How does an antibody grip a helical surface where greasy side chains lie among charged ones? Nonpolar groups gain from being covered, while charges pay for any water they lose unless a partner compensates. That is the problem posed by this site on the Ras-related protein Rab-7B from Dictyostelia.

The target's sequence is MTKGRKIIKVVIIGEKSVGKTSILRRYVDKRFVTLKPTIGVDFVMVSENMVTLQLWDTSGQERFRSLEISYYRGADYCILVFDVTNEKTLYDLKLWRDDFIEKTEIRDPILFPFIILGNKIDDPNRVVTEKAAIQWCKDNIGGNLTYFDTSAKDNINIEQVFKHISNQCENQPQSNEIPPEQLISLTEKKSNQSSCC

The starting antibody Fv is VH: QVQLVQSGAEVKKPGSSVKVSCKASGGSVYDFGVSWVRQAPGQGLEWMGGINLRFGRINYAQKFQGRVTITADESTSTAYMELSSLRSEDTAVYYCARADLGLGGVLDIWGQGTMVTVSS VL: DIQMTQSPSTLSASVGDRVTITCRASRDIGKNLAWYQQKPGKAPKLLIYLASKLQSGVPSRFSGSGSGTEFTLTISSLQPDDFATYYCQQNFRYLRYTFGGGTKVEIK

In silico complex, binder last:
Amino acid sequence: MTKGRKIIKVVIIGEKSVGKTSILRRYVDKRFVTLKPTIGVDFVMVSENMVTLQLWDTSGQERFRSLEISYYRGADYCILVFDVTNEKTLYDLKLWRDDFIEKTEIRDPILFPFIILGNKIDDPNRVVTEKAAIQWCKDNIGGNLTYFDTSAKDNINIEQVFKHISNQCENQPQSNEIPPEQLISLTEKKSNQSSCC
Amino acid sequence: QVQLVQSGAEVKKPGSSVKVSCKASGGSVYDFGVSWVRQAPGQGLEWMGGINLRFGRINYAQKFQGRVTITADESTSTAYMELSSLRSEDTAVYYCARADLGLGGVLDIWGQGTMVTVSS
Amino acid sequence: DIQMTQSPSTLSASVGDRVTITCRASRDIGKNLAWYQQKPGKAPKLLIYLASKLQSGVPSRFSGSGSGTEFTLTISSLQPDDFATYYCQQNFRYLRYTFGGGTKVEIK
């Protein structure tokens, strides 16, 4: 297996100021990654076990009321982030999920793997409990979802989220395609998405 | 405390258009979605479409696509529904309702309804 | 579009009766279902959201159950104020709704 690793596209969406970029920055800290120059970062490539995660951070795009389909196209996972100190950001996830489903034209959204992150659990002003968030998501998002409490500030559960994704994708070793330049380069790269799971 | 108050009853001729307004008080039409639902005499409820300004989303039921236009004006906190090419079967009460995300997008607050009569 | 089939279309009952109204969705909608009550000449009123949760101010004799494709509204002991028409509505996707055909509950 000297060829490229299997590439898994992960889209990270949610309201502004819930910490999407902070989660991504915490995860990539001191990791071997491929980055764009500091202007106009569209995605980051990170090697995790036997797969390469292509992470798309949509922060800064929320002000345009809609994200371009290119951010969503080919996504294998969708991470929905809310702020546990602001329950409206939890409720907003229904609109973010619906926007994702509409633009990707997923035929059966019940089967698509959504990952829900309740971020900022380090903040003493928490108003959304883990139990309440899970129940709300089961009732309103439904389907194939997984939940994590997270803190980018205190580095709680950040690695666990992305290892969860990589572990689920390792069940298909014949599809391990790792671009050689991504293993040794810090230069930003854009890769085609391949199906996982 | 959100209240939705609709414009008054209208009598229209076939082929014309009607525009019904829905003014929100105690809240802003920017902060929640507004749906339009109609009910012909003796009939059930029929969802026509809705708008959410914050997300720039406008959706129409397929039956009304091409004849209905839904807009909203944040500065006056008012939503509008315009139905064109009216027919006698468009005679109905037209309701606006808030689609509240906190309750999964259900219609938790309704306007009083606007009777539109289409007759020759 | 998601089709909502409601039954029965009309139901005759006496005060004190237990009343059950059913609603079926053409696809799995999870718990994204609401129930409304409408009296003649009035706007509909939200009773139940998320299939089973009571809206504030709704009497506890009303209850909802179900998930996926099959849902029920139950009135445990019918009161005179409960003679009305009841509608189910799916909200699986925001602002893409469909109502059931309605159930008129009439005095026997």

HC and LC mark the antibody's heavy and light chains, each numbered sequentially, and residues without either mark belong to the target. Every structure and binding effect here comes from computation, not experiment. Each variant is compared with the incumbent, the best design so far.

## Aspartate in CDR-L3

What happens if we change LC Tyr94 to Asp? The variant scores below the incumbent, which is still the starting design. The tyrosine rests against Leu95 and makes a backbone hydrogen bond with Asp98, whereas the aspartate variant has no reliably modelled pose. Plausibly, the edit both removes cover from the leucine and brings like charges together.

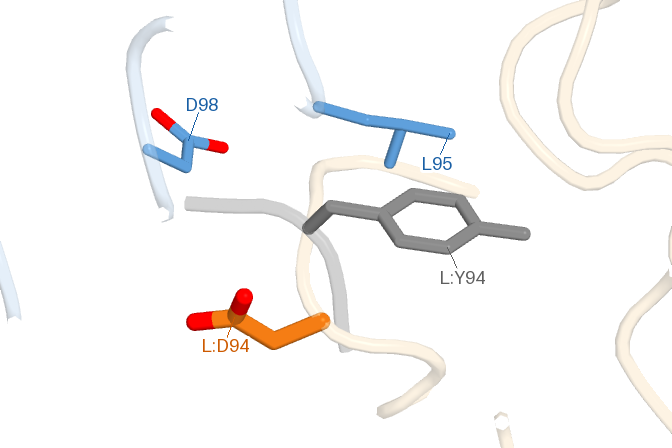
LC Tyr94 to Asp near Leu95 and Asp98, with the old side chain gray, the new one orange and target residues blue. Each close-up shows one of several predicted models, with close polar atoms joined by dashes; the description keeps to bonds found in a majority of the models.

## Glutamate at the same position

And with a longer acid, LC Tyr94 to Glu? This too scores below the incumbent, and its placement is again uncertain. An extra methylene apparently cannot replace the ring against Leu95, and a carboxylate remains a poor neighbour for Asp98. The tyrosine stays.

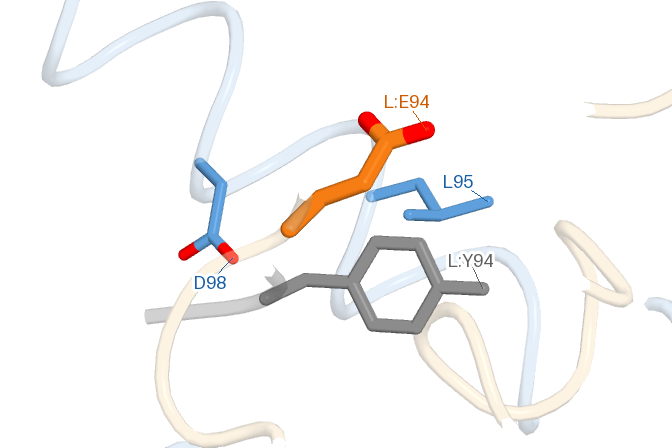
LC Tyr94 to Glu, shown with Leu95 and Asp98.

## Tryptophan in CDR-H3

How does HC Gly104 to Trp fare? It scores far below the incumbent. The glycine only grazes Lys94 and Asn140, and with tryptophan no dependable pose emerges. Sparse contact need not mean spare room: the loop may pass too close to the target for an indole, or need a backbone shape that glycine adopts easily.

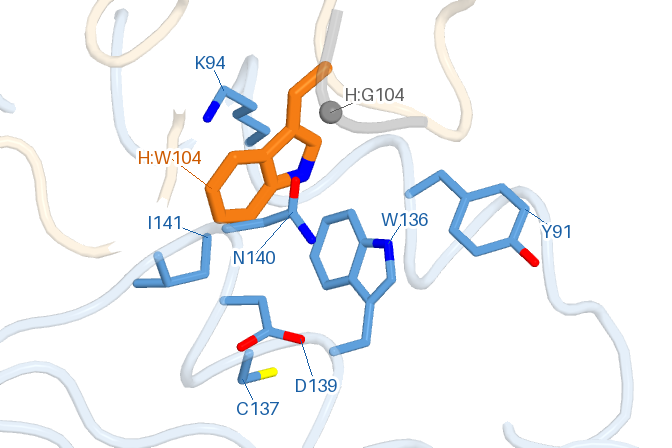
HC Gly104 to Trp laid onto the earlier design's pose, amid target residues including Lys94, Trp136 and Asn140.

## A charge reversal in CDR-L1

What follows from changing LC Arg27 to Glu? The result is a score far below the incumbent's. The arginine forms a salt bridge with Asp108, while the glutamate variant cannot be placed with confidence. The likely cost is that an attraction becomes a repulsion.

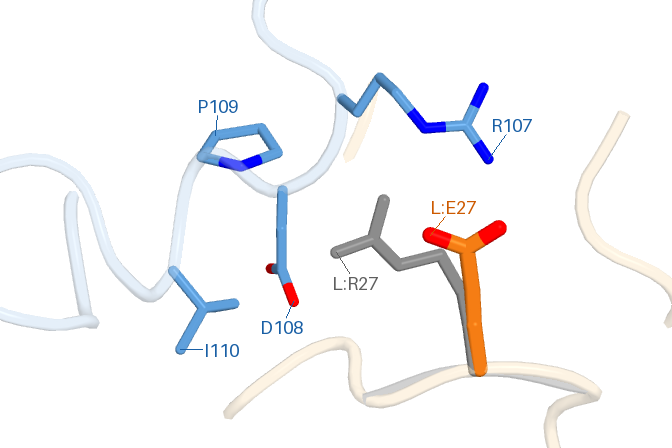
LC Arg27 to Glu laid onto the earlier design's pose, beside Arg107, Asp108, Pro109 and Ile110.

## Serine in CDR-H2

Where does HC Arg54 to Ser leave us? Far above the incumbent is where this variant scores, and the edit is carried forward. Arginine's salt bridges with Glu15 and Asp92 give way to a backbone hydrogen bond with Arg65. Elsewhere, HC Phe55 now leans on Arg65, HC Leu101 reaches Tyr91, and HC Gly102 gains a backbone hydrogen bond with Trp136.

Perhaps the long cation sits uneasily near Arg65 and Lys88, and the small serine lets the heavy-chain loops settle. Exposed salt bridges can be worth less than the fit they prevent.

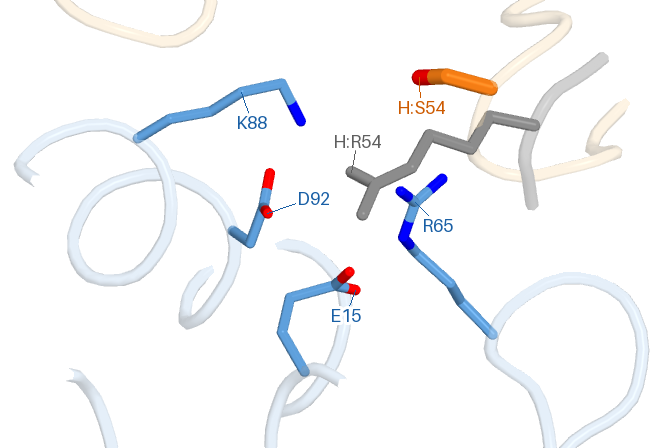
HC Arg54 to Ser, with Glu15, Arg65, Lys88 and Asp92.

## An isomer in CDR-L2

What does LC Leu50 to Ile do? It scores above the serine-bearing incumbent and takes its place. Both side chains lie against Asp139, so the contacts do not explain the gain. Isoleucine branches closer to the backbone, which may suit the local shape.

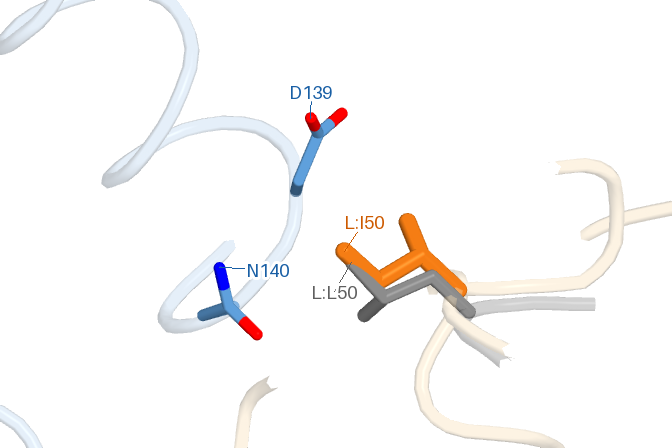
LC Leu50 to Ile, next to Asp139 and Asn140.

## Glycine in CDR-H3

Suppose we change HC Leu101 to Gly: what then? The variant scores far below the incumbent. Leucine nestles against Tyr91 and Leu95, but glycine merely brushes them and Asp92, and the pose shifts.

HC Phe55 trades Asp92 for Asp99, and HC Arg57 gains a salt bridge with Asp99 and contact with Glu102. Meanwhile, HC Gly104 loses its backbone hydrogen bond with Lys94, and LC Ile50 leaves Asp139. The leucine seems to be a nonpolar anchor that holds both chains in register.

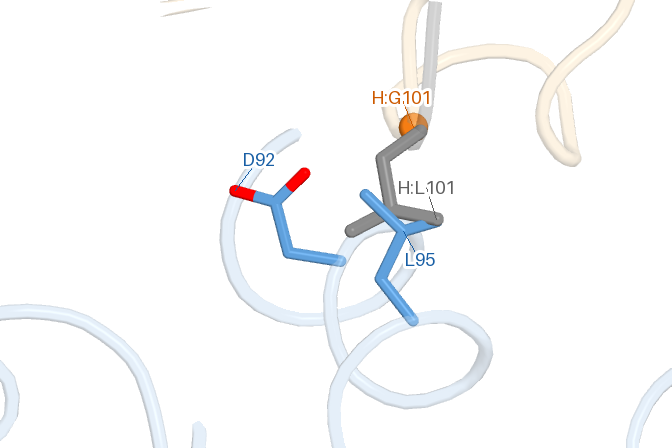
HC Leu101 to Gly near Asp92 and Leu95, with the old binder laid onto the new pose.

## Tyrosine at the same position

How about a larger side chain, HC Leu101 to Tyr? This also scores far below the incumbent. Tyrosine touches Tyr91 and Leu95 just as leucine does, so the contacts leave the drop unexplained. A rigid, flat ring may fit less well than a branched aliphatic group.

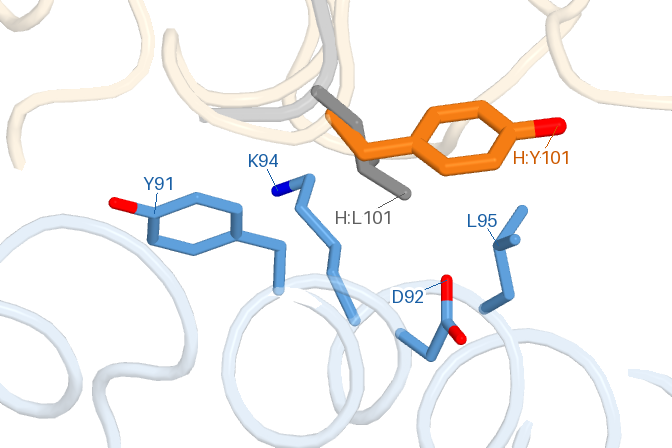
HC Leu101 to Tyr, among Tyr91, Asp92, Lys94 and Leu95.

## Histidine in CDR-H2

What comes of exchanging rings, HC Phe55 to His? The score falls far below the incumbent's. Phenylalanine lies across Arg65, Asp92 and Leu95. Histidine keeps Leu95 but otherwise meets Phe64 and Ser66, and HC Leu101 loses touch with Tyr91. The smaller, more polar ring probably covers this patch less well, and the disturbance reaches the neighbouring loop.

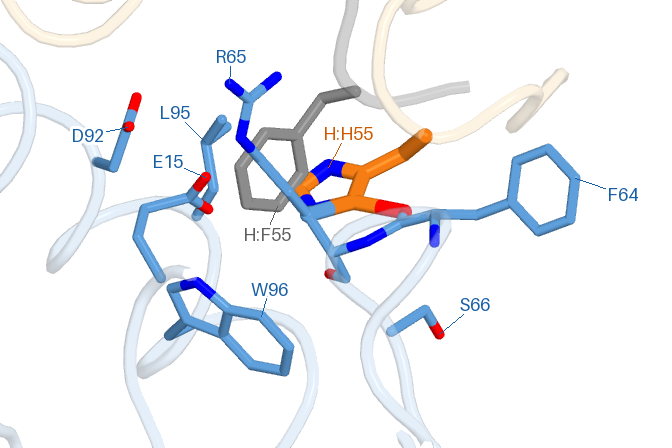
HC Phe55 to His, with target residues including Phe64, Arg65, Ser66, Asp92 and Leu95.

## Asparagine at the same position

And what of an amide, HC Phe55 to Asn? Again the variant scores far below the incumbent. Asparagine contacts Phe64 and hydrogen-bonds to its backbone, giving up Arg65, Asp92 and Leu95. HC Arg57 gains salt bridges with Asp99 and Glu102. As the histidine also suggests, polar contacts seem a poor trade for a nonpolar ring here.

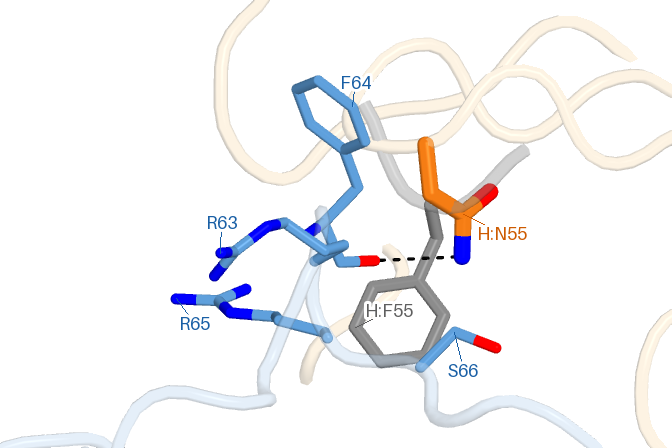
HC Phe55 to Asn beside Arg63, Phe64, Arg65 and Ser66, with the old binder laid onto the new pose.

## Phenylalanine in CDR-H3

How does the design respond to HC Leu101 to Phe? It scores far below the incumbent. Leucine's packing on Tyr91 and Leu95 is replaced by no trustworthy pose. Phenylalanine lacks a hydroxyl, so that group alone is unlikely to explain the tyrosine result. Together the variants suggest that glycine is too small and rings are too bulky or the wrong shape.

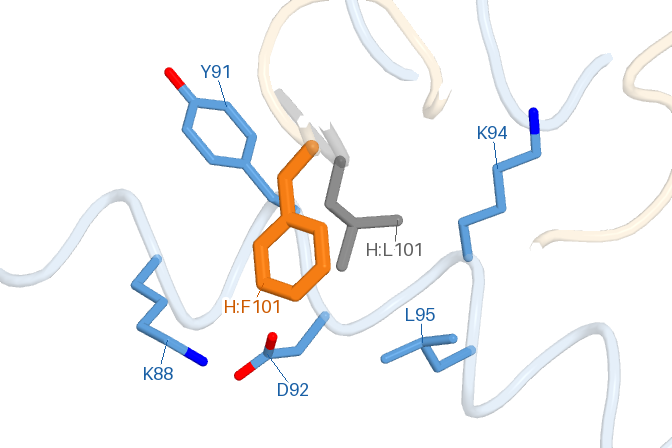
HC Leu101 to Phe laid onto the earlier design's pose, among Lys88, Tyr91, Asp92, Lys94 and Leu95.

## Valine in CDR-H3

What is the effect of HC Gly104 to Val? The variant scores far below the incumbent. By now the glycine makes a backbone hydrogen bond with Lys94, and with valine the binding arrangement is uncertain. Even a modest branched side chain may crowd this approach or restrict the loop's backbone.

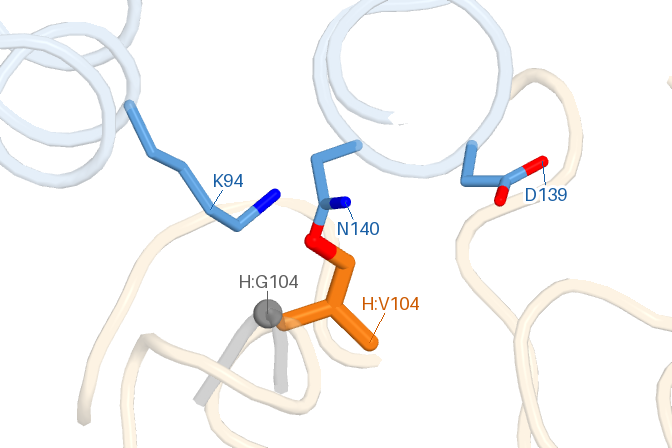
HC Gly104 to Val, near Lys94, Asp139 and Asn140.

## Proline in CDR-H3

What if a neighbouring glycine changes, HC Gly102 to Pro? This variant scores above the incumbent and succeeds it. The backbone hydrogen bond with Trp136 survives, and the proline ring adds packing against Tyr91. Proline may also hold the loop near its bound shape, lowering the cost of ordering it. Glycines in the same loop can thus play different roles.

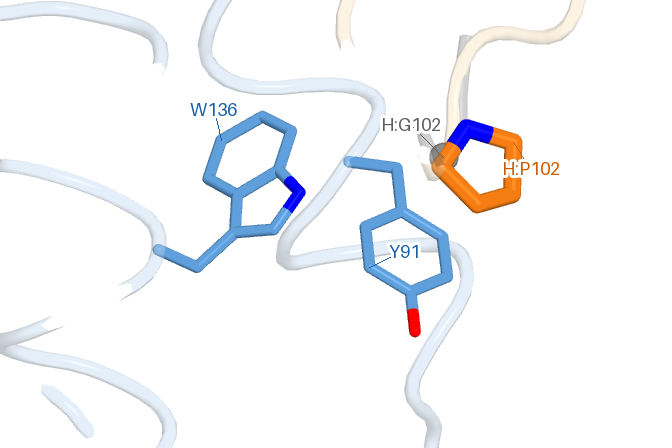
HC Gly102 to Pro, with Tyr91 and Trp136.

## Histidine in CDR-H3

How does a polar ring do, HC Gly104 to His? It scores far below the proline-bearing incumbent. Glycine makes backbone hydrogen bonds with Lys94 and Asn140, whereas histidine presses against Trp136 and Asn140 and hydrogen-bonds to the latter.

HC Leu101 picks up Lys94 and LC Phe92 packs against Arg97, but HC Pro102 loses its bond with Trp136 and LC Lys31 its salt bridge with Asp139. As with tryptophan and valine, making room for a side chain seems to cost more than it returns.

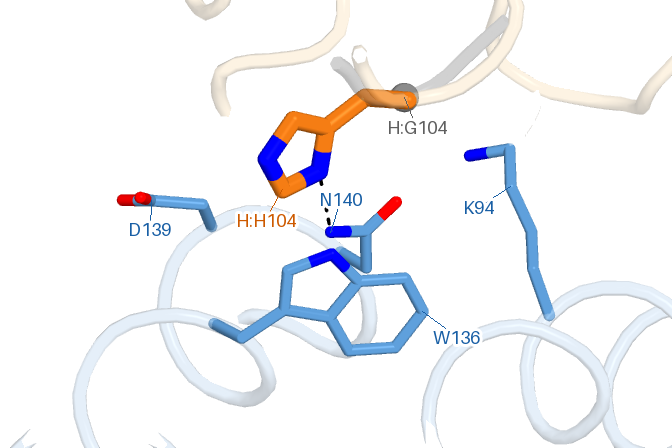
HC Gly104 to His, among Lys94, Trp136, Asp139 and Asn140.

## What the target asks of a binder

The best design combines HC Arg54 to Ser, LC Leu50 to Ile and HC Gly102 to Pro. It scores far above the start, and its interface is predicted with confidence.

Its sequence is VH: QVQLVQSGAEVKKPGSSVKVSCKASGGSVYDFGVSWVRQAPGQGLEWMGGINLSFGRINYAQKFQGRVTITADESTSTAYMELSSLRSEDTAVYYCARADLPLGGVLDIWGQGTMVTVSS VL: DIQMTQSPSTLSASVGDRVTITCRASRDIGKNLAWYQQKPGKAPKLLIYIASKLQSGVPSRFSGSGSGTEFTLTISSLQPDDFATYYCQQNFRYLRYTFGGGTKVEIK

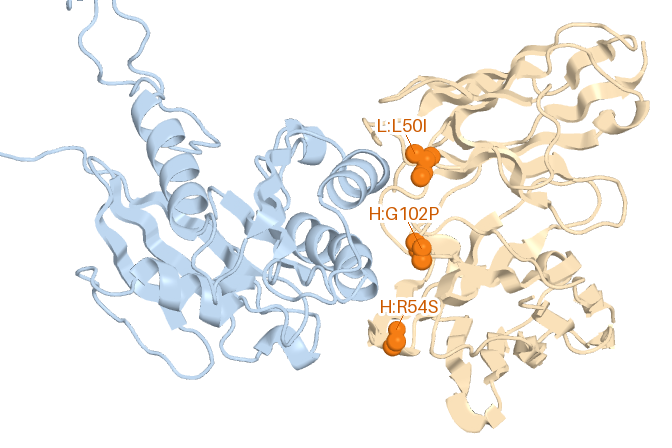
The whole final complex, with the target pale blue, the binder pale orange and side chains that differ from the start as orange spheres.

The predictions favor well-fitted nonpolar cover over the helix bearing Tyr91 and Leu95: phenylalanine at HC 55, leucine at HC 101, proline at HC 102 and tyrosine at LC 94. Around this core, they favor a small serine at HC 54 beside Arg65, isoleucine at LC 50 against Asp139, and glycine at HC 104, whose backbone meets Lys94 and Asn140.

The light chain also supplies positive charges for the acidic rim, with LC Lys31 and LC Lys53 pairing with Asp139 and LC Arg96 with Glu102, while LC Phe92 covers Pro109 and Ile110. These positions are untested by edits. Arginine is preferred to glutamate at LC 27, although its starting salt bridge is not among the final contacts.

The predictions disfavor acids at LC 27 and LC 94, polar replacements at HC 55, glycine or aromatic rings at HC 101, and every side chain tried at HC 104. On this surface, a new salt bridge or hydrogen bond appears worthwhile only if the close fit around it survives.